# Designing an antibody Fv against Arthrobacter HPr

The target is phosphocarrier protein HPr from Arthrobacter: MYTRKATIAASVGLHARPAAVFVRAVNKTGLPITLAKAGLAPVDGRSLLEVMSADFACGCEVEIAVAAGSHDDSHVRRAIDQLAQLLLTDLTDPA

Starting Fv (heavy chain H:, light chain L:, each numbered sequentially): VH: QVQLVETGGGLVQPGGSLRLSCEASEITISDYQMTWVRQAPGKGLEWVSLIGTGGQKFLSDSLKGRFTVSRDNSKNTMNLEMNSLRAGDTAVYYCARIMRTLFFAMDVWGQGTTVTVSS VL: AIQLTQSPSSLSASVGDRVTITCQATHDVFFGLNWYQQKPGKAPKLLIYDTDKLQTGVPSRFSGSGFGTTFTFTISSLQPEDIATYFCHQGLPSSSIFGPGTKVEIK

The predicted pose of the binder on its target:
Amino acid sequence: MYTRKATIAASVGLHARPAAVFVRAVNKTGLPITLAKAGLAPVDGRSLLEVMSADFACGCEVEIAVAAGSHDDSHVRRAIDQLAQLLLTDLTDPA
Amino acid sequence: QVQLVETGGGLVQPGGSLRLSCEASEITISDYQMTWVRQAPGKGLEWVSLIGTGGQKFLSDSLKGRFTVSRDNSKNTMNLEMNSLRAGDTAVYYCARIMRTLFFAMDVWGQGTTVTVSS
Amino acid sequence: AIQLTQSPSSLSASVGDRVTITCQATHDVFFGLNWYQQKPGKAPKLLIYDTDKLQTGVPSRFSGSGFGTTFTFTISSLQPEDIATYFCHQGLPSSSIFGPGTKVEIK
């Protein structure tokens, strides 16, 4: 099972617009992406409510994976790698 | 009107160094991800480097160890330090602003500054 | 890392013609596929971002489409001012890359 860790760069964390932007990116992959803090149960990365409720703060390390029993091929790995690169950025527009 | 102006280009011998600067007007440069892109004579566009809003630095793998990107917020400039220059580094160097989207599109470009590395 | 190719490398068409350029990626592009126009002696100009979204001020004759590894750029009715080289671009922060470009000329 392929997983990738990334540190949240968005200053407000995965809340409000950054969360919505990231969840939209997850849904563009068409994959059942999960997000987890270390040692905690994963949440559904396709669900804005679950992502915001998990409270992924700025500087938090998150593990990105695909739900158990899903595909584990180069397509999945590349989707996860691209999502991880997005987390290295501030996912908000300037006011 | 938002404008980007590159300076610092010129003629340099192989092995030499140059520092390019990109000055922004009508925006605060630290609010945006900023990037350098180069174009050799008669060739296509080649991404060089990017600096994120939080100061995260990204550099093309082929240029690691020779080029460094930085930002000076007090002067509202992005800089590119180029060392150990080679003939293959001869190009027009553009700075560009990254649009705030998932797609990292470059929506504002400078006019470019020319670097010539002459053997 | 993703590599991009473009076809054709150049084309010549008449005013009013429909022009189509294809960008092919070695791996799926989920984010950051964009299109730029560059006229001789000028800086590139963003035309299309996020596959199919038109940048402000860009004429509606320009469009984009695609998903996965294959993306297309279309000029519905070529105008004299569209003589340029067109580049596709994948912009991910640590792996940004451009296609080799397609030169468009008028017959």

All structures and binding effects here are model predictions, and none was measured in an experiment.

## Step 1: L:L92->V

L:L92 in CDR-L3 rested against the target's helical Q82 and Q85 (target residues carry no prefix). With L:L92->V in place, predicted binding fell. The variant had no reliable docked position, so its contacts could not be read. Valine is shorter and branches nearer the backbone, and it may have failed to reach the helix.

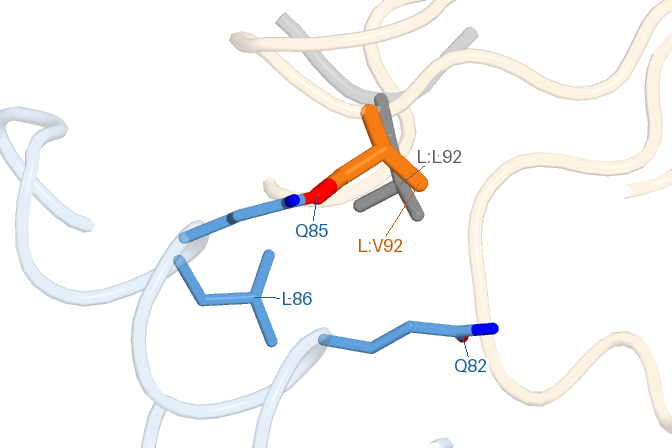
L:L92->V near Q82, Q85 and L86, with the old side chain gray, the new one orange and target residues blue. In every panel, a dashed line is a polar contact in that particular model; the text goes by what most predictions agree on, which may be fewer bonds.

## Step 2: L:F30->N

L:F30 in CDR-L1 lay against T29, H75, A79 and Q82, and its backbone hydrogen-bonded to Q82. Honestly, the L:F30->N mutant looked like a step backward in the model. Asparagine held only a hydrogen bond to Q82, and L:D28 lost its backbone bond to that residue. A small amide probably could not replace a ring spanning both helices.

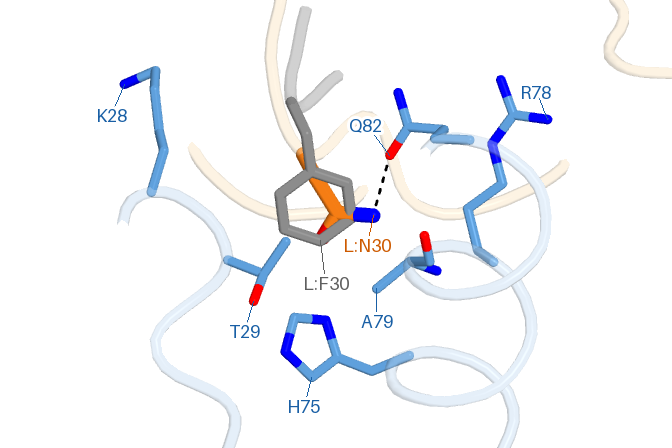
L:F30->N beside T29, H75, A79 and Q82.

## Step 3: H:R100->Y

H:R100 in CDR-H3 only grazed T92, D93 and P94 in the target's C-terminal tail. The binder was altered by H:R100->Y. Its predicted grip was thereby tightened greatly, and this became the current lead.

The tyrosine merely brushed D93, so its own contacts did not explain the gain. Elsewhere, H:T53 packed against and hydrogen-bonded to D90, and H:T101 met L91, while L:S94 lost its bonds to Q85. Removing the long, charged arginine may have let the heavy chain settle against the tail.

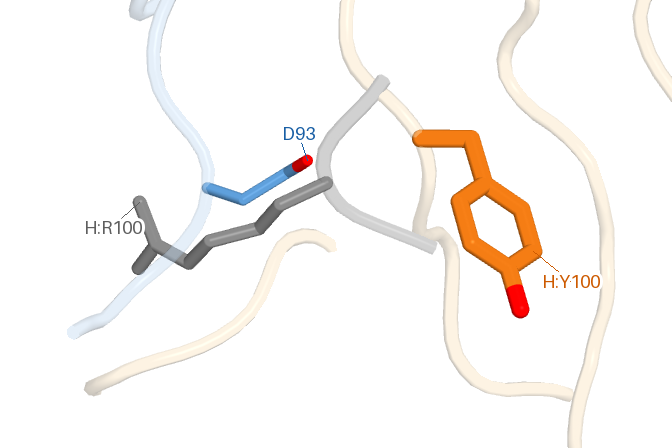
H:R100->Y near D93, with the old binder overlaid on the new pose.

## Step 4: H:L102->G

H:L102 in CDR-H3 sat on the nonpolar patch formed by V21, A25 and L86. With H:L102->G in place, computed binding dropped. Glycine made no lasting contact, and H:T101 lost its hold on L91 and T92 and a bond to D93. H:Y100 moved onto V21 and T92, but apparently could not make up for the missing leucine.

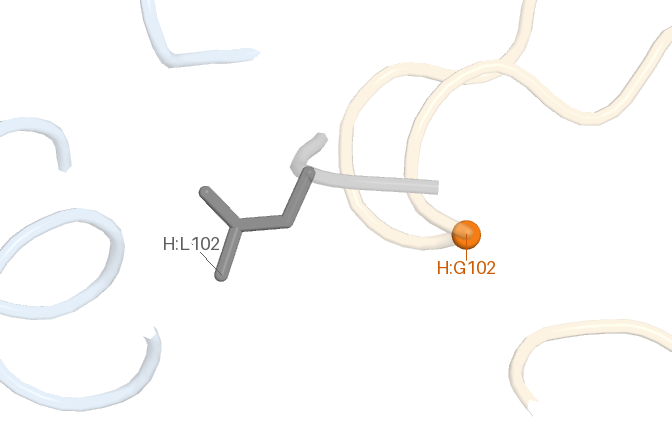
H:L102->G, with the old binder overlaid on the new pose and no target residue near enough to draw.

## Step 5: H:Q33->A and H:T101->G

H:Q33 in CDR-H1 skimmed T89 and D90, while H:T101 touched V21, L91 and T92 and hydrogen-bonded to D93. Honestly, the double mutant looked like a wash in the predictions, and the current lead stayed. Alanine had no steady contact, and glycine only grazed the tail. New contacts, including H:G54 to D90 and H:Y100 to T92, may have offset the losses.

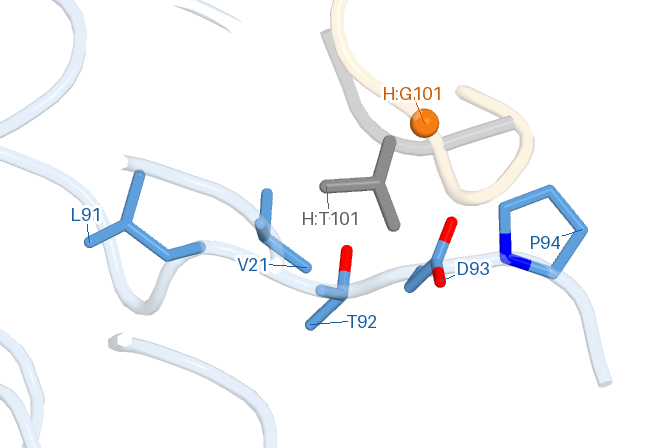
H:T101->G beside V21 and tail residues L91 to P94.

## Step 6: L:S95->N

L:S95 in CDR-L3 hydrogen-bonded to Q85. The substitution L:S95->N left the modelled grip about as it was, and was not kept. Asparagine lost the bond, while H:Q56 picked up A9. The serine's bond was probably worth little, as is common where water can substitute.

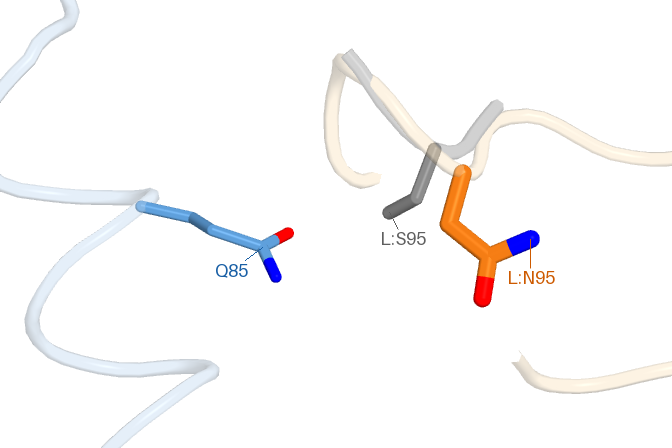
L:S95->N near Q85.

## Step 7: H:G52->Y and H:F104->Y

H:G52 in CDR-H2 had slight contact with D90, and H:F104 in CDR-H3 leaned on L86 and T89. With both tyrosines in place, predicted binding declined. H:Y52 met T89 and H:Y104 kept L86, but H:T53 lost its backbone bond to D90 and L:L92 left L86. Added bulk may have crowded the tail, though either substitution could have been responsible.

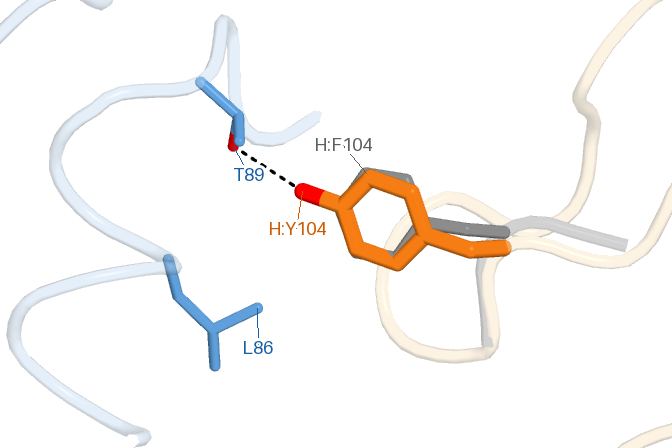
H:F104->Y beside L86 and T89.

## Step 8: H:D31->G

H:D31 in CDR-H1 lay just within reach of P94. The H:D31->G mutant looked like a wash computationally, so the current lead stood. Glycine grazed P94 too, and H:F58 gained contact with T89. This side chain seemed too peripheral to matter much.

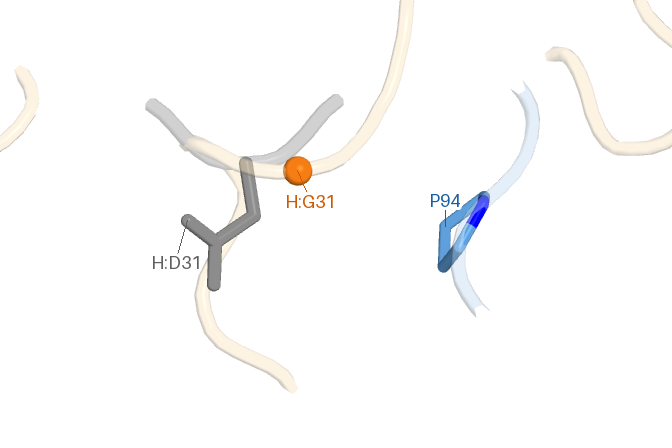
H:D31->G near P94.

## Step 9: H:Y100->P and H:T101->G

H:Y100 brushed D93, and H:T101 engaged V21, L91, T92 and D93. The binder was altered at both positions. Its expected grip stayed about the same, and neither substitution was retained. Proline skimmed the tail, glycine hydrogen-bonded to T92 through its backbone, and H:F103 reached P94. This suggested that the gain in step 3 owed more to losing arginine than to adding an aromatic ring.

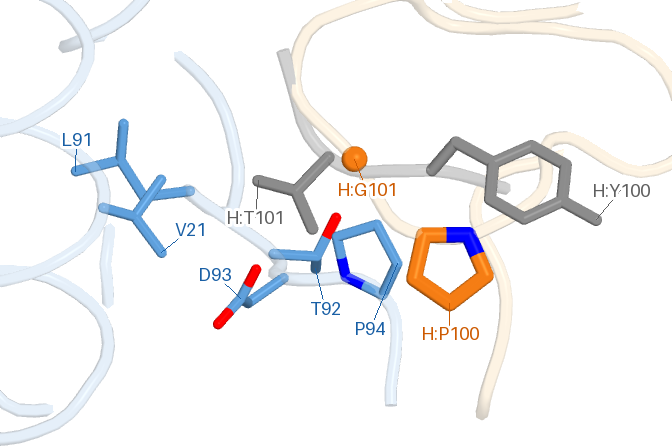
H:Y100->P and H:T101->G beside V21 and L91 to P94.

## Step 10: H:G52->K and L:H27->Y

H:G52 was close to D90, while L:H27 in CDR-L1 packed against and hydrogen-bonded to R78. With this pair in place, predicted binding fell sharply. Tyrosine kept the packing on R78 but not the bond. Lysine bonded to T89 rather than pairing with D90, and H:T53 lost its hold on D90. Crowding at H:52 was again plausible, but the two effects could not be separated.

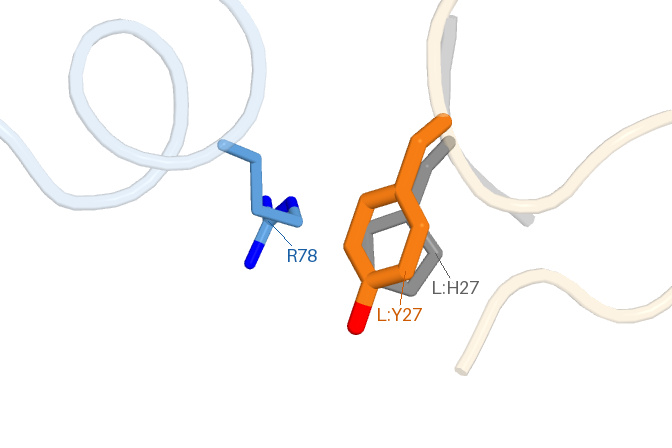
L:H27->Y beside R78, with the old binder overlaid on the new pose.

## Step 11: H:Q33->H and L:S94->N

H:Q33 made only glancing contact with T89 and D90, as did L:S94 in CDR-L3 with Q85. Honestly, this mutant looked like an improvement in the model, and it became the current lead.

Histidine packed against T89 and D90 and bonded to the D90 backbone, as H:T53 let go of that residue. Asparagine bonded to Q85 and touched L88. L:D50 also gained a salt bridge to R24, although that put the positive L:K53 near R24. Both new side chains combine packing with hydrogen bonding, which likely suited this partly polar surface, but neither could be credited alone.

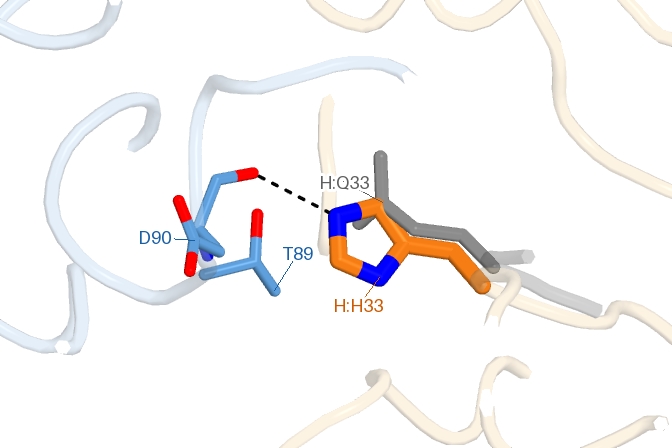
H:Q33->H beside T89 and D90.

## Step 12: H:G52->L

In the current lead, H:G52 just touched T89. The binder was altered by H:G52->L alone, and its computed grip loosened drastically. Leucine packed against T89, but H:H33 lost its packing on T89 and D90 and its bond to the D90 backbone. Together with the tyrosine and lysine variants, this suggested that glycine left room for nearby residues to reach the tail.

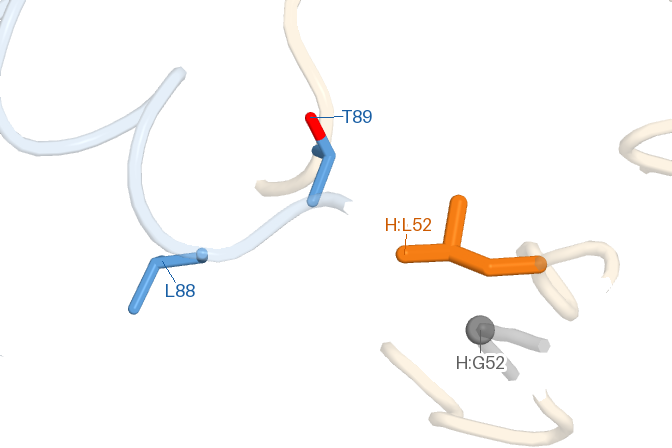
H:G52->L near L88 and T89.

## Step 13: H:H33->S and H:F58->N

H:H33 held T89 and D90, and H:F58 in CDR-H2 covered L88. With both substitutions in place, predicted binding dropped steeply. Neither new residue kept a steady contact, the pose shifted, and H:T101 lost L91. The smaller polar side chains probably left the start of the tail unsupported. Since position H:33 had tolerated alanine in an earlier background, the lost phenylalanine may have mattered considerably.

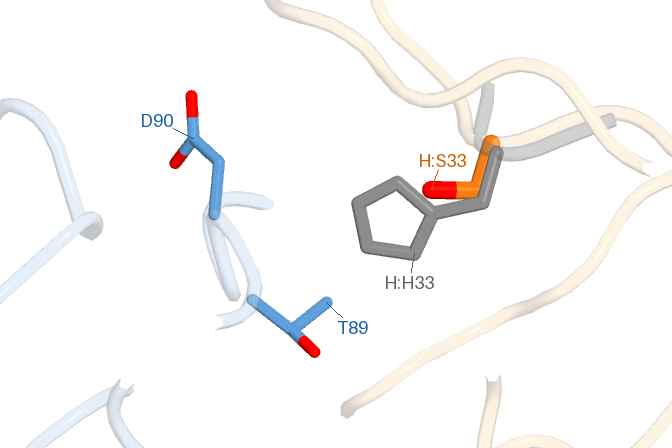
H:H33->S near T89 and D90.

## Step 14: H:F104->H

By now H:F104 only skimmed L86 and T89. The H:F104->H mutant looked like an improvement in the predictions and took over as the current lead. Histidine barely reached T89, so its direct contacts offered no explanation. H:Q56 gained T89 and L:L92 regained L86, hinting that the smaller ring let other residues sit closer.

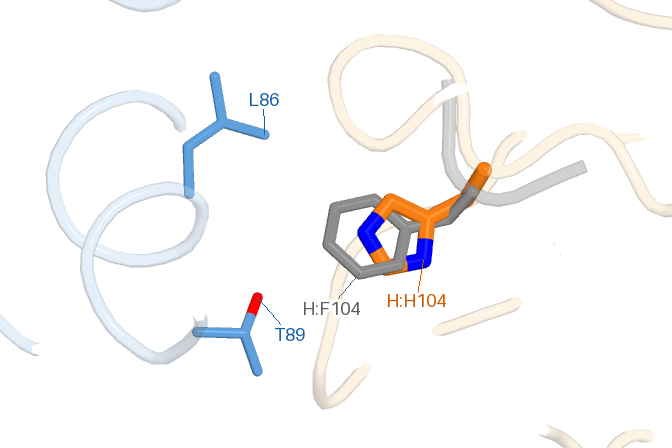
H:F104->H near L86 and T89.

## Step 15: H:L102->G

H:L102 now lay against R24, A25, K28 and L86. Changing it to glycine in this background loosened the modelled grip. The position lost all steady contact, H:T101 left L91, and H:H33 lost a bond to T89. H:Y100 moved onto V21 and L86, but as in step 4, it seemed a poor stand-in for leucine.

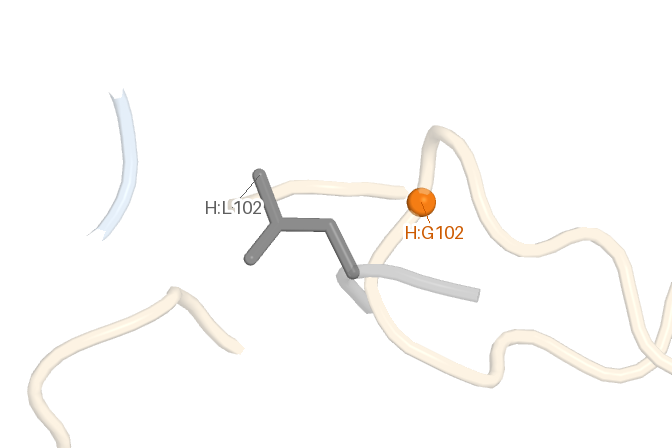
H:L102->G, with the earlier binder superposed on the new pose and no target residue within drawing range.

## Step 16: L:F30->G and L:L92->W

L:F30 covered T29, H75, R78, A79 and Q82, while L:L92 touched Q82, Q85 and L86. With the two substitutions in place, predicted binding fell heavily. The model found no trustworthy pose. Losing the ring at L:30, forcing a bulky one in at L:92, or both could have unseated the light chain.

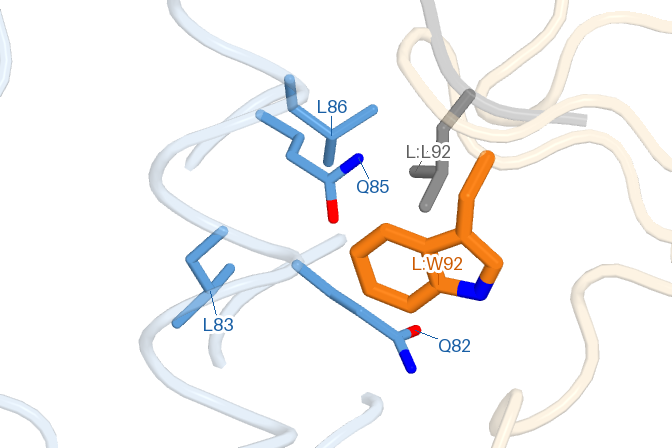
L:L92->W beside Q82, L83, Q85 and L86, with the variant overlaid on the earlier pose.

## Step 17: H:L102->F

H:L102 occupied the space bordered by R24, A25, K28 and L86. Honestly, the H:L102->F mutant looked like a step backward in the model. Phenylalanine kept those partners and added V21, and the light chain gained contacts too, so the contacts did not account for the decline. With glycine also disfavored, leucine's size and shape may simply have fitted best.

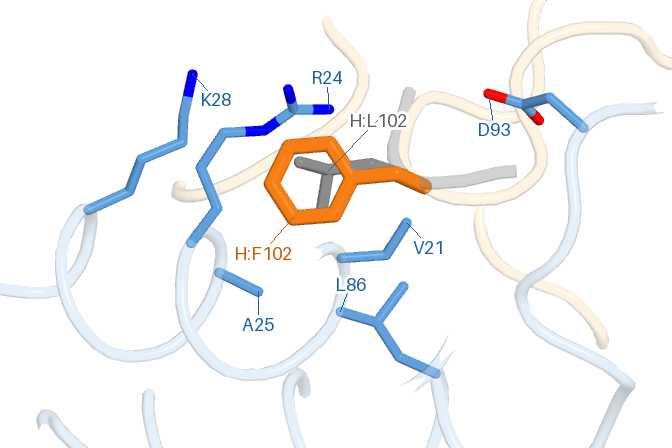
H:L102->F among V21, R24, A25, K28 and L86.

## Step 18: L:H27->R and L:F31->W

L:H27 rested on R78, and L:F31 in CDR-L1 nestled among A25, K28, Q82, L83 and L86. The binder was altered at both sites. Its predicted grip was thereby loosened severely. Arginine made no steady contact, and tryptophan turned up against A20, V23 and L48, with a backbone bond to R24. L:D28 lost its bond to Q82, and CDR-L3 lost packing on L86. Repulsion from R78 or an oversized ring may have displaced the light chain.

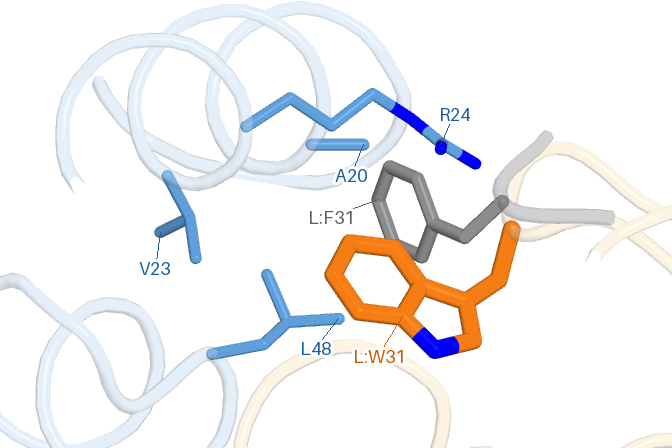
L:F31->W with A20, V23, R24 and L48, and the old binder overlaid on the new pose.

## The final design and what the target wants

The best design was the lead from step 14, carrying H:Q33->H, H:R100->Y, H:F104->H and L:S94->N. It was predicted to bind far better than the starting Fv, with a confidently modelled interface.

Final sequence: VH: QVQLVETGGGLVQPGGSLRLSCEASEITISDYHMTWVRQAPGKGLEWVSLIGTGGQKFLSDSLKGRFTVSRDNSKNTMNLEMNSLRAGDTAVYYCARIMYTLFHAMDVWGQGTTVTVSS VL: AIQLTQSPSSLSASVGDRVTITCQATHDVFFGLNWYQQKPGKAPKLLIYDTDKLQTGVPSRFSGSGFGTTFTFTISSLQPEDIATYFCHQGLPNSSIFGPGTKVEIK

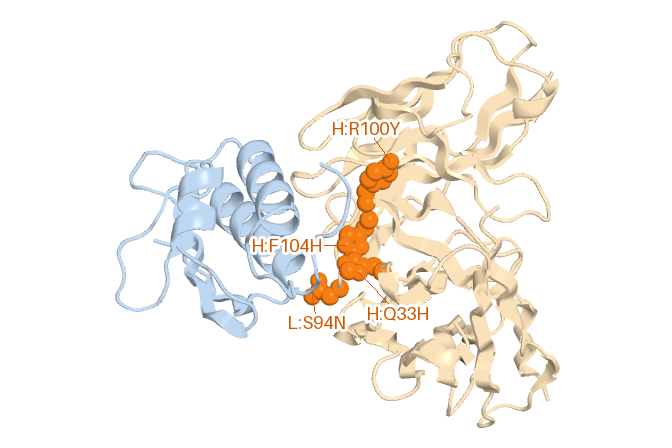
The final complex, with the target pale blue, the binder pale orange and side chains changed from the start as orange spheres.

On the target's helices, the predictions favored well-fitted hydrophobic side chains. These were leucine at H:102 against A25 and L86, phenylalanine at L:30 across T29 and A79, and leucine at L:92 along Q82 and Q85. Phenylalanines at L:31, near L83 and L86, and H:58, over L88, also looked worth keeping, though each was changed only in a pair. L:D50 supplied a negative partner for R24 and K28.

Around Q85 and the tail, the model favored compact residues that both pack and hydrogen-bond, namely histidine at H:33 together with asparagine at L:94. It also preferred glycine at H:52, histidine over phenylalanine at H:104, and an uncharged residue over arginine at H:100. H:31, H:101 and L:95 appeared forgiving.

The predictions argued against adding bulk at H:52, shrinking the hydrophobic anchors or enlarging H:L102. More tentatively, they disfavored tryptophan at L:31 or L:92 and a positive charge facing R78.